The binder covers a largely hydrophobic surface of helices and loops near the C-terminus of a SOCS box domain-containing protein from Mytilus. It is an 80-residue minibinder that lays two helices across this patch.

Target sequence: MAGKRALREEIKDVHRERDYVLRCKITDHQYQILECVRTRNVEKFKQLLNMGIDPGFTTDKGETSLHIVSGMKPDEASLEILSLLVYFGTSLNTMDRFGQTPLHHAARVSAQNVKILLEGGANSDLMDNSGRTALMEACNSSPQDALTVVQYLMDRGCNIYSTDQDGCSALHYICMNKSQLVSIKTEIVYKLLYAGLSATATDKTGKMAICYDFQQYLRRRSNSSSPIKLVDDRLKVTQALIQGGANYNRKNQRHPKSIKDAVGLYNSPSLTSLLMEFRPVLSVSSLKSIRENVLASDGQGEILRHLTDLTHQVQSLKFTCRINIRDTLKGKCLPKIGLLPLPRTLKEYLSLIE

Starting binder: GKAELYREFVDWINEKQRQYAPLIRELLQAIRLYEGAIDDGDDEKTAKFPAEAWEAFQRMWKFVDDNDQTYQDYSAAVNS

A model of the two together, with the target as the first chain:
């Protein structure tokens, strides 16, 4: 009798241990998928997927295998893992604890990762907890192929007009970006403007994207001992925004708001020359203010004479025509001039290209 | 000399701008209607740029073109 009872208890113990081991093995395999992704172990990763292990397991930060691989610098192994996750129908739009999809993570890192996700059907319009889209992430970060990322998102018809919780658009984000090369920023700005994003749209503080670009330029210039320049390649983003219809009139621009702010603006002869070339913003009273400040620093120099000559320049009828047409088209000059039934050379003149 | 030439230039351009004003006003009204059609997504209106707007452009641009050589001559003379 004691032997039969002891055997039954041993059988029950084996069954409980087996159930525990099976639950632990499933959990271990899910963690092994994440580890395979992090270590780029394609062969083990394939084995786990073929066993039916769900790669949708999340970390304590809410990330799945797809979030992790999408945010990794791509190589042959990571791209194969990413492609396999997409092919097996893994949920492409899962949000981590910050509300970010795998596409948000990919947009900061690489066009290759973005392309695979978009080809799989990832939704490019989803917003994270701050209201950011993948397009805004691409504009806010500095991947070397950022222009290609933006192109892929726009080719898939992403909503370029989206704004975050502060009212900032993709155009605001690219103009705020301190890390990206000016040449890449300029190309992204042109793509956004030609696609119809308004150069004059404001965020919730009332700032246009050009305000952020100007703040960066003016801040860097005040810290520089470089010779004064009339042409400055660092103004290429500013030039693109002006071509798109951005302006500094007092009605729609909150900066400059005072005589001190206006003097800061006009102490940059490169920026002032650029603004005067495209739209006269100086008056005789403005020149008086500038003269007083230039005299306070180094007296009457080439800058003051140049600005005075620009102020006294007699404007052509062509110049006046351009200003009137551009004022009517506002912040969408580039796409809307292209649609006018005008000769190409006139369209180029109106767009400030010649 | 050059001060008198400059005043003559300014007087000339101001007169041309007065003649220009009704031409550009007509064109800007047509552009606003066309822009409105584009913004509304009205494909029928955007495909049919009004003939009056095209004629207004041709009148305005002809006026600008006819006076451009005189502008260039004045500008060269005052800057020589």

All structures and binding effects here are computed predictions, and none is an experimental result. Residues numbered above 300 belong to the target and the rest to the binder. The parent sequence is always the best design so far.

## Trial 1: Phe63

Q: Phe63, on the binder's second helix, rests against the target's Leu317. Is lysine in place of Phe63 likely to reinforce the interaction?

A: No, it is predicted to undermine it severely, and the parent sequence stays. No reliable bound arrangement emerges, probably because a charged side chain makes a poor cover for leucine.

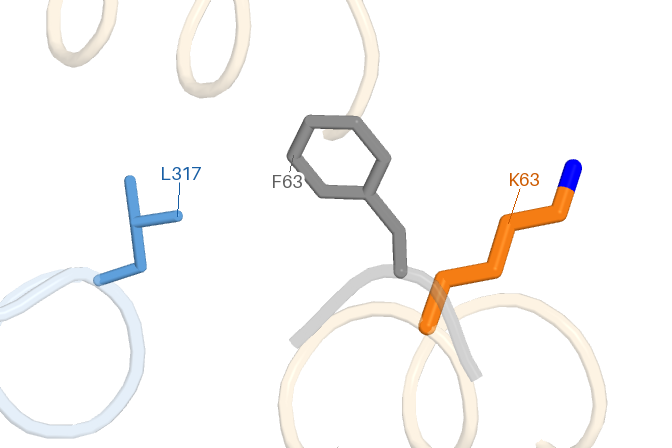
Lysine (orange) in place of Phe63 (gray), with the target's Leu317 (blue). Dashes in these pictures mark polar contacts in a single prediction; only those that persist from model to model count as bonds in the text.

## Trial 2: Tyr71

Q: Tyr71, on the second helix, lies along Val314, Gln315 and Ser316 and hydrogen-bonds to the Val314 backbone. With glutamine in place of Tyr71, does the binder become less sticky?

A: Yes, far less sticky in the prediction, so tyrosine stays. The variant cannot be placed with confidence. Glutamine can form hydrogen bonds, but presumably lacks the ring's reach and breadth.

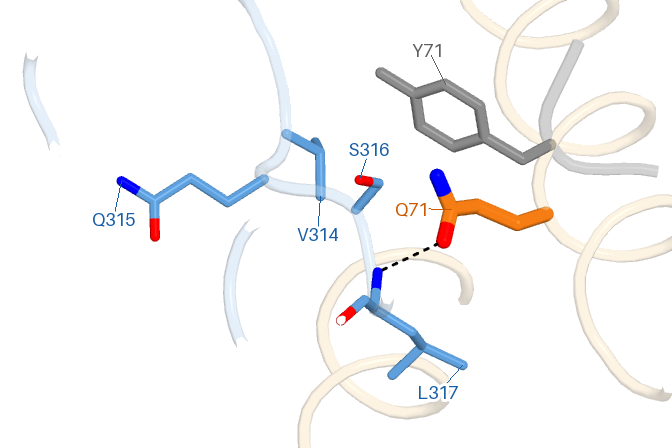
Glutamine in place of Tyr71, with target residues Val314 to Leu317.

## Trial 3: Phe63

Q: Histidine in place of Phe63 changes the ring that meets Leu317. Which binds more tightly, this variant or the parent sequence?

A: The parent sequence is predicted to, and it is retained. Again the bound arrangement is uncertain. The loss is milder than with lysine, suggesting that a ring helps but serves best when nonpolar.

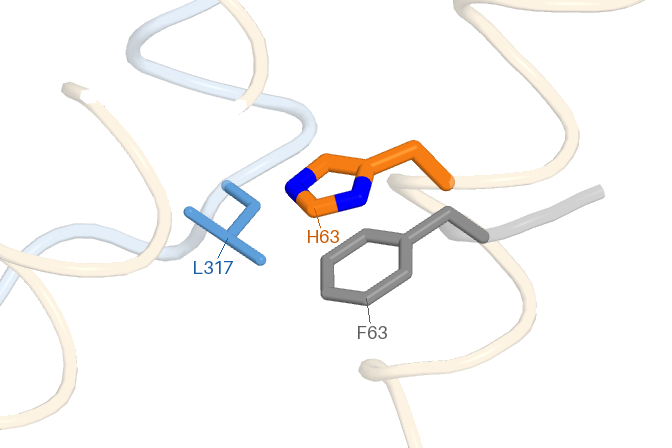
Histidine in place of Phe63, with the target's Leu317.

## Trial 4: Phe57

Q: Phe57, on the second helix, contacts Leu342 and Leu346. Should leucine in place of Phe57 strengthen the interaction?

A: No, modelled binding weakens, and the mutation is dropped. Leucine touches Pro341 and Leu342, and Ile31 picks up Leu329, but position 57 no longer reaches Leu346. The smaller side chain probably underfills this space.

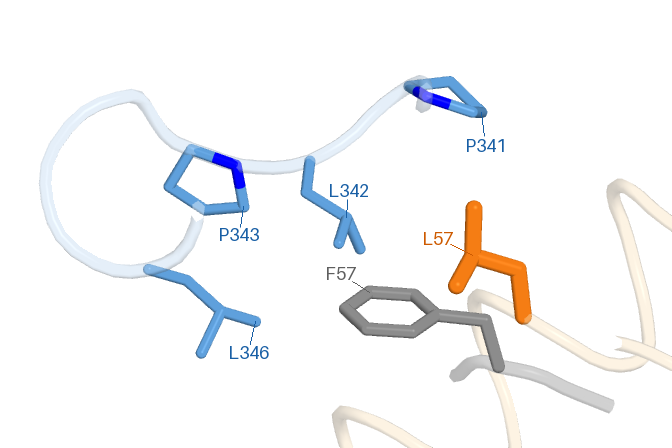
Leucine in place of Phe57, with the target's Pro341, Leu342, Pro343 and Leu346.

## Trial 5: Lys16

Q: Lys16, on the first helix, leans on Leu317. Does tyrosine in place of Lys16 loosen the binder's hold?

A: Yes, the predicted hold is looser, so lysine remains. There is no dependable structure to explain why, though a rigid ring may not fit where a flexible chain does.

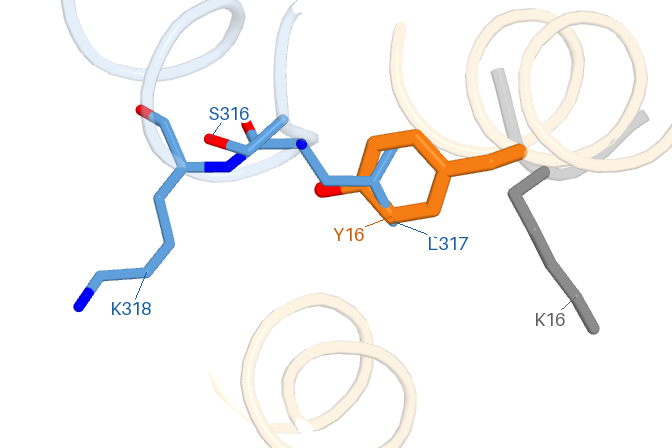
Tyrosine in place of Lys16, overlaid on the parent's pose, with the target's Ser316, Leu317 and Lys318.

## Trial 6: Ile24

Q: Ile24, on the first helix, touches Asn324. Compare leucine in place of Ile24 with the parent sequence: which binds more tightly?

A: Neither; their predicted binding is about equal, and the parent sequence stands. Leucine still meets Asn324, as might suit a side chain of the same size. Tyr20 loses its packing and backbone hydrogen bond with Cys321, at no evident net cost.

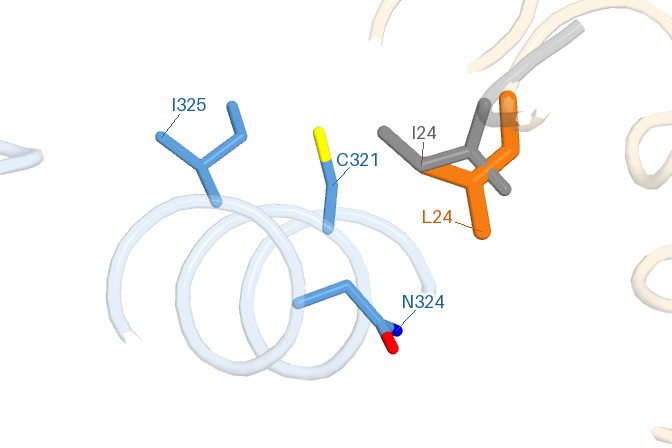
Leucine in place of Ile24, with the target's Cys321, Asn324 and Ile325.

## Trial 7: Asn67

Q: Asn67, on the second helix, only grazes Leu317. Is isoleucine in place of Asn67 likely to reinforce binding?

A: No, binding is expected to stay much as it is, and the mutation is not kept. Ile67 and Gln17 settle against Leu317 while Ile13 and Lys16 let go of it, so the target's leucine seems merely to trade partners.

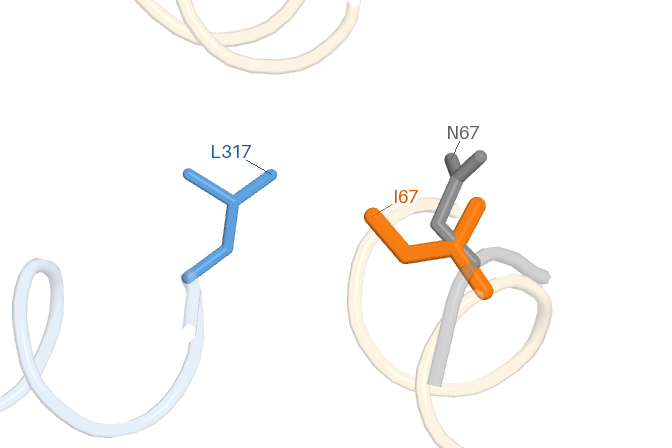
Isoleucine in place of Asn67, with the target's Leu317.

## Trial 8: Tyr6

Q: Tyr6, early in the first helix, contacts Val314 and hydrogen-bonds to the His312 backbone. With asparagine in place of Tyr6, is the binder less sticky?

A: No, it is modelled as about equally sticky, and the parent sequence continues. Asparagine loses the hydrogen bond and just brushes Val314, while Tyr20 gains contact with Thr320. Either that compensates, or Tyr6 contributes little.

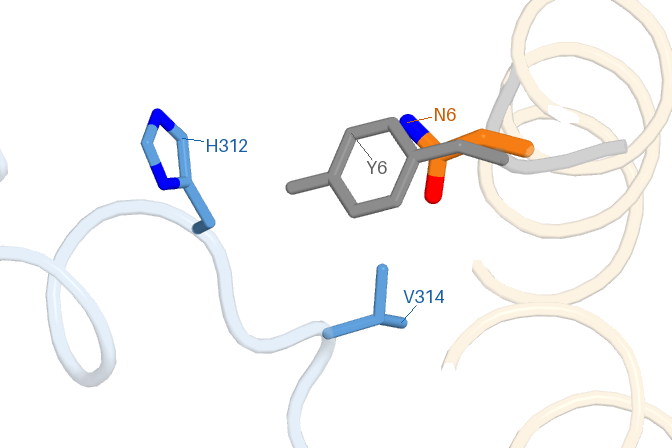
Asparagine in place of Tyr6, with the target's His312 and Val314.

## Trial 9: Tyr71

Q: Isoleucine in place of Tyr71 puts a branched hydrocarbon where the ring meets Val314, Gln315 and Ser316. Which holds more tightly, variant or parent sequence?

A: The parent sequence, by a wide predicted margin, so it stays. The variant finds no trustworthy placement. Hydrophobicity alone apparently cannot replace the ring and its hydrogen-bonding hydroxyl.

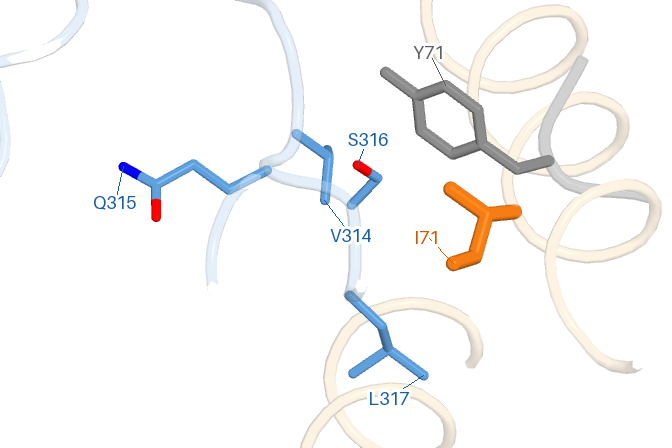
Isoleucine in place of Tyr71, with target residues Val314 to Leu317.

## Trial 10: Glu35

Q: Glu35, late in the first helix, lies against Lys336 and forms a salt bridge with it. Is phenylalanine in place of Glu35 likely to reinforce the interaction?

A: Yes, the predicted gain is large, and Phe35 enters the parent sequence. The ring keeps contact with Lys336 and adds Leu329, Leu339 and Leu340. Burying these leucines probably outweighs a salt bridge that must compete with water.

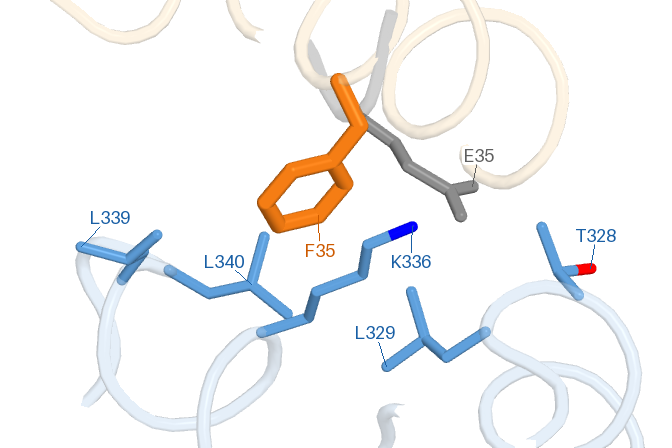
Phenylalanine in place of Glu35, with the target's Thr328, Leu329, Lys336, Leu339 and Leu340.

## Trial 11: Val64

Q: Val64, on the second helix, sits against Leu317 and Lys318. Does methionine in place of Val64 make the binder less sticky?

A: No, computed binding is about level, and valine is retained. Methionine keeps both contacts and adds Cys321, Trp61 reaches Tyr349, and Asp65 forms a salt bridge with Lys318. However, Tyr20 loses its hold on Cys321 and its hydrogen bond to Asn324, which may cancel the gains.

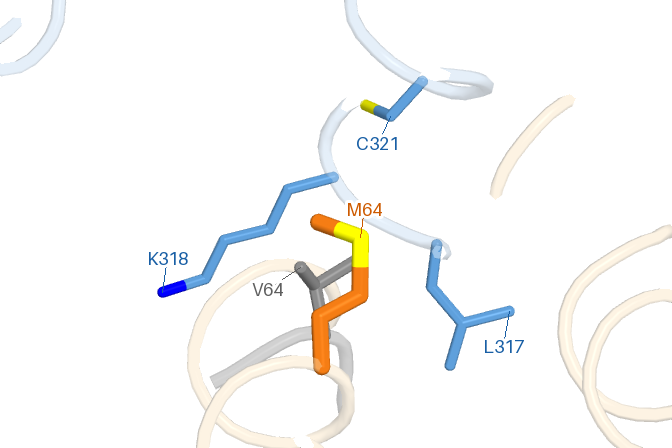
Methionine in place of Val64, with the target's Leu317, Lys318 and Cys321.

## Trial 12: Trp54

Q: Trp54, on the second helix, now rests on Pro341. Set phenylalanine in place of Trp54 against the parent sequence: which binds more tightly?

A: Neither stands out in the prediction, so tryptophan stays. Phenylalanine still covers Pro341, while Phe49 loses that proline and Leu27 gains Ile325. The smaller ring appears sufficient.

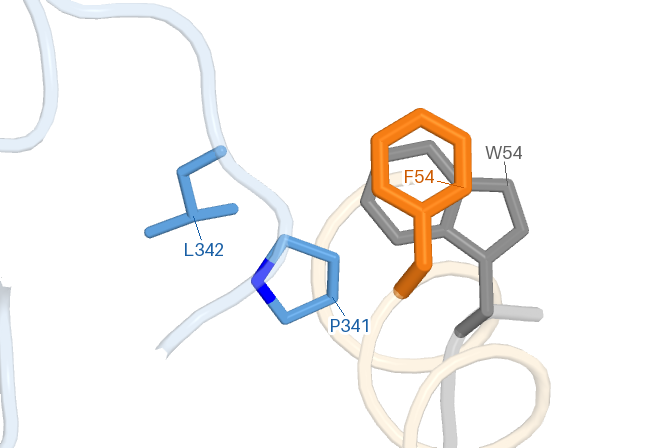
Phenylalanine in place of Trp54, with the target's Pro341 and Leu342.

## Trial 13: Leu27

Q: In the parent sequence, Leu27 on the first helix scarcely reaches Ile325. Should tyrosine in place of Leu27 strengthen the interaction?

A: Yes, predicted binding improves, and Tyr27 is carried forward. It packs against Ile325, Ile31 gains Thr328 and Trp54 gains Pro343, although Phe49 leaves Pro341. The longer side chain plausibly fills a gap.

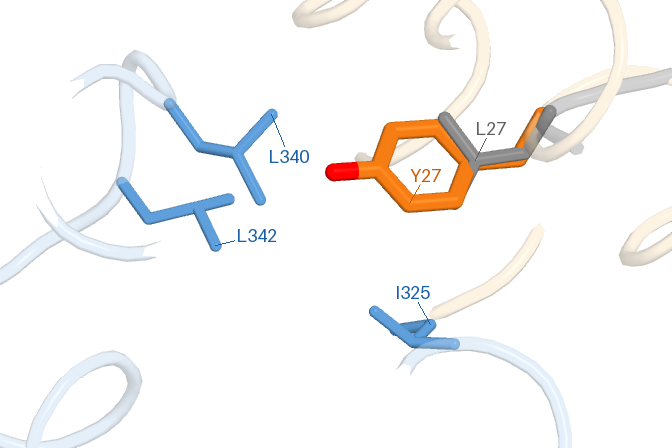
Tyrosine in place of Leu27, with the target's Ile325, Leu340 and Leu342.

## Trial 14: Tyr71

Q: Tyr71 still spans Val314 to Ser316 and bonds to the Val314 backbone. With leucine in place of Tyr71, does the binder's grip slacken?

A: Yes, the modelled grip is weaker, and the mutation is dropped. Leucine touches Val314 and Ser316 but loses Gln315 and the hydrogen bond. Tyr6 also loses its bond to His312, and Ile13 leaves Val314 and Leu317, while Asp68 gains packing and a backbone hydrogen bond at Leu317. Tyr71 may therefore help seat both helices on this loop.

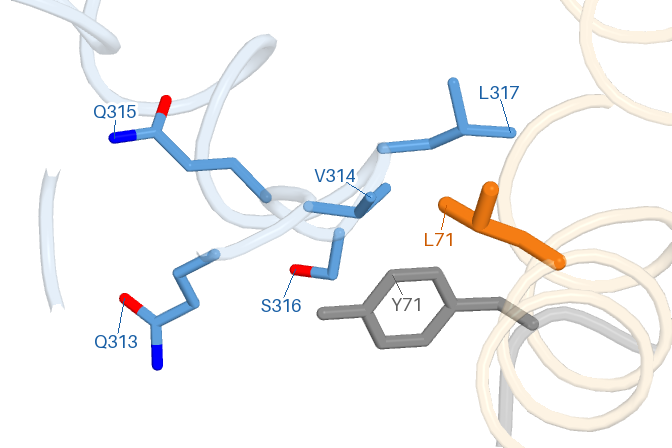
Leucine in place of Tyr71, with target residues Gln313 to Leu317.

## What the target favors

The best design has phenylalanine in place of Glu35 and tyrosine in place of Leu27. Its interface is modelled with confidence, and it is predicted to bind far better than the start.

Final binder: GKAELYREFVDWINEKQRQYAPLIREYLQAIRLYFGAIDDGDDEKTAKFPAEAWEAFQRMWKFVDDNDQTYQDYSAAVNS

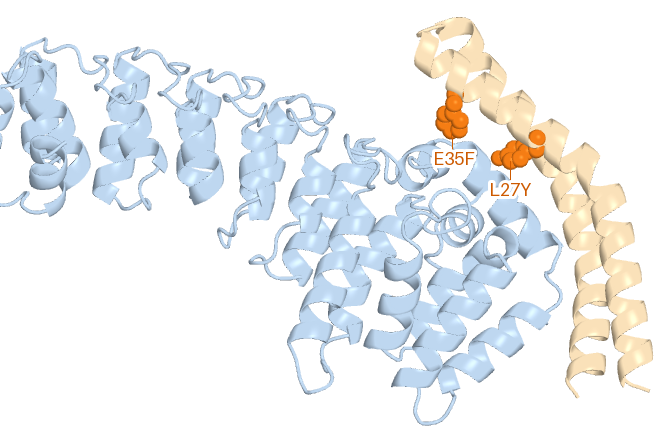
The final complex, with the target pale blue, the binder pale orange, and the changed side chains Tyr27 and Phe35 as orange spheres.

The predictions favor aromatic side chains over the target's hydrophobic patches. On the binder's first helix, that means Phe35 among Leu329, Leu339 and Leu340, even at the price of a salt bridge, and Tyr27 against Ile325. On the second, it means Phe57 spanning Leu342 and Leu346, Phe63 covering Leu317, and Tyr71 offering both a ring and a hydrogen bond to the Val314 loop.

They disfavor charged or polar replacements at 63, the smaller leucine at 57, and glutamine, isoleucine or leucine at 71. Rings do not help everywhere, since tyrosine at 16 weakens predicted binding. Positions 6, 24, 54, 64 and 67 tolerate the mutations tried without clear gain, so a new contact is best weighed against whatever is lost elsewhere.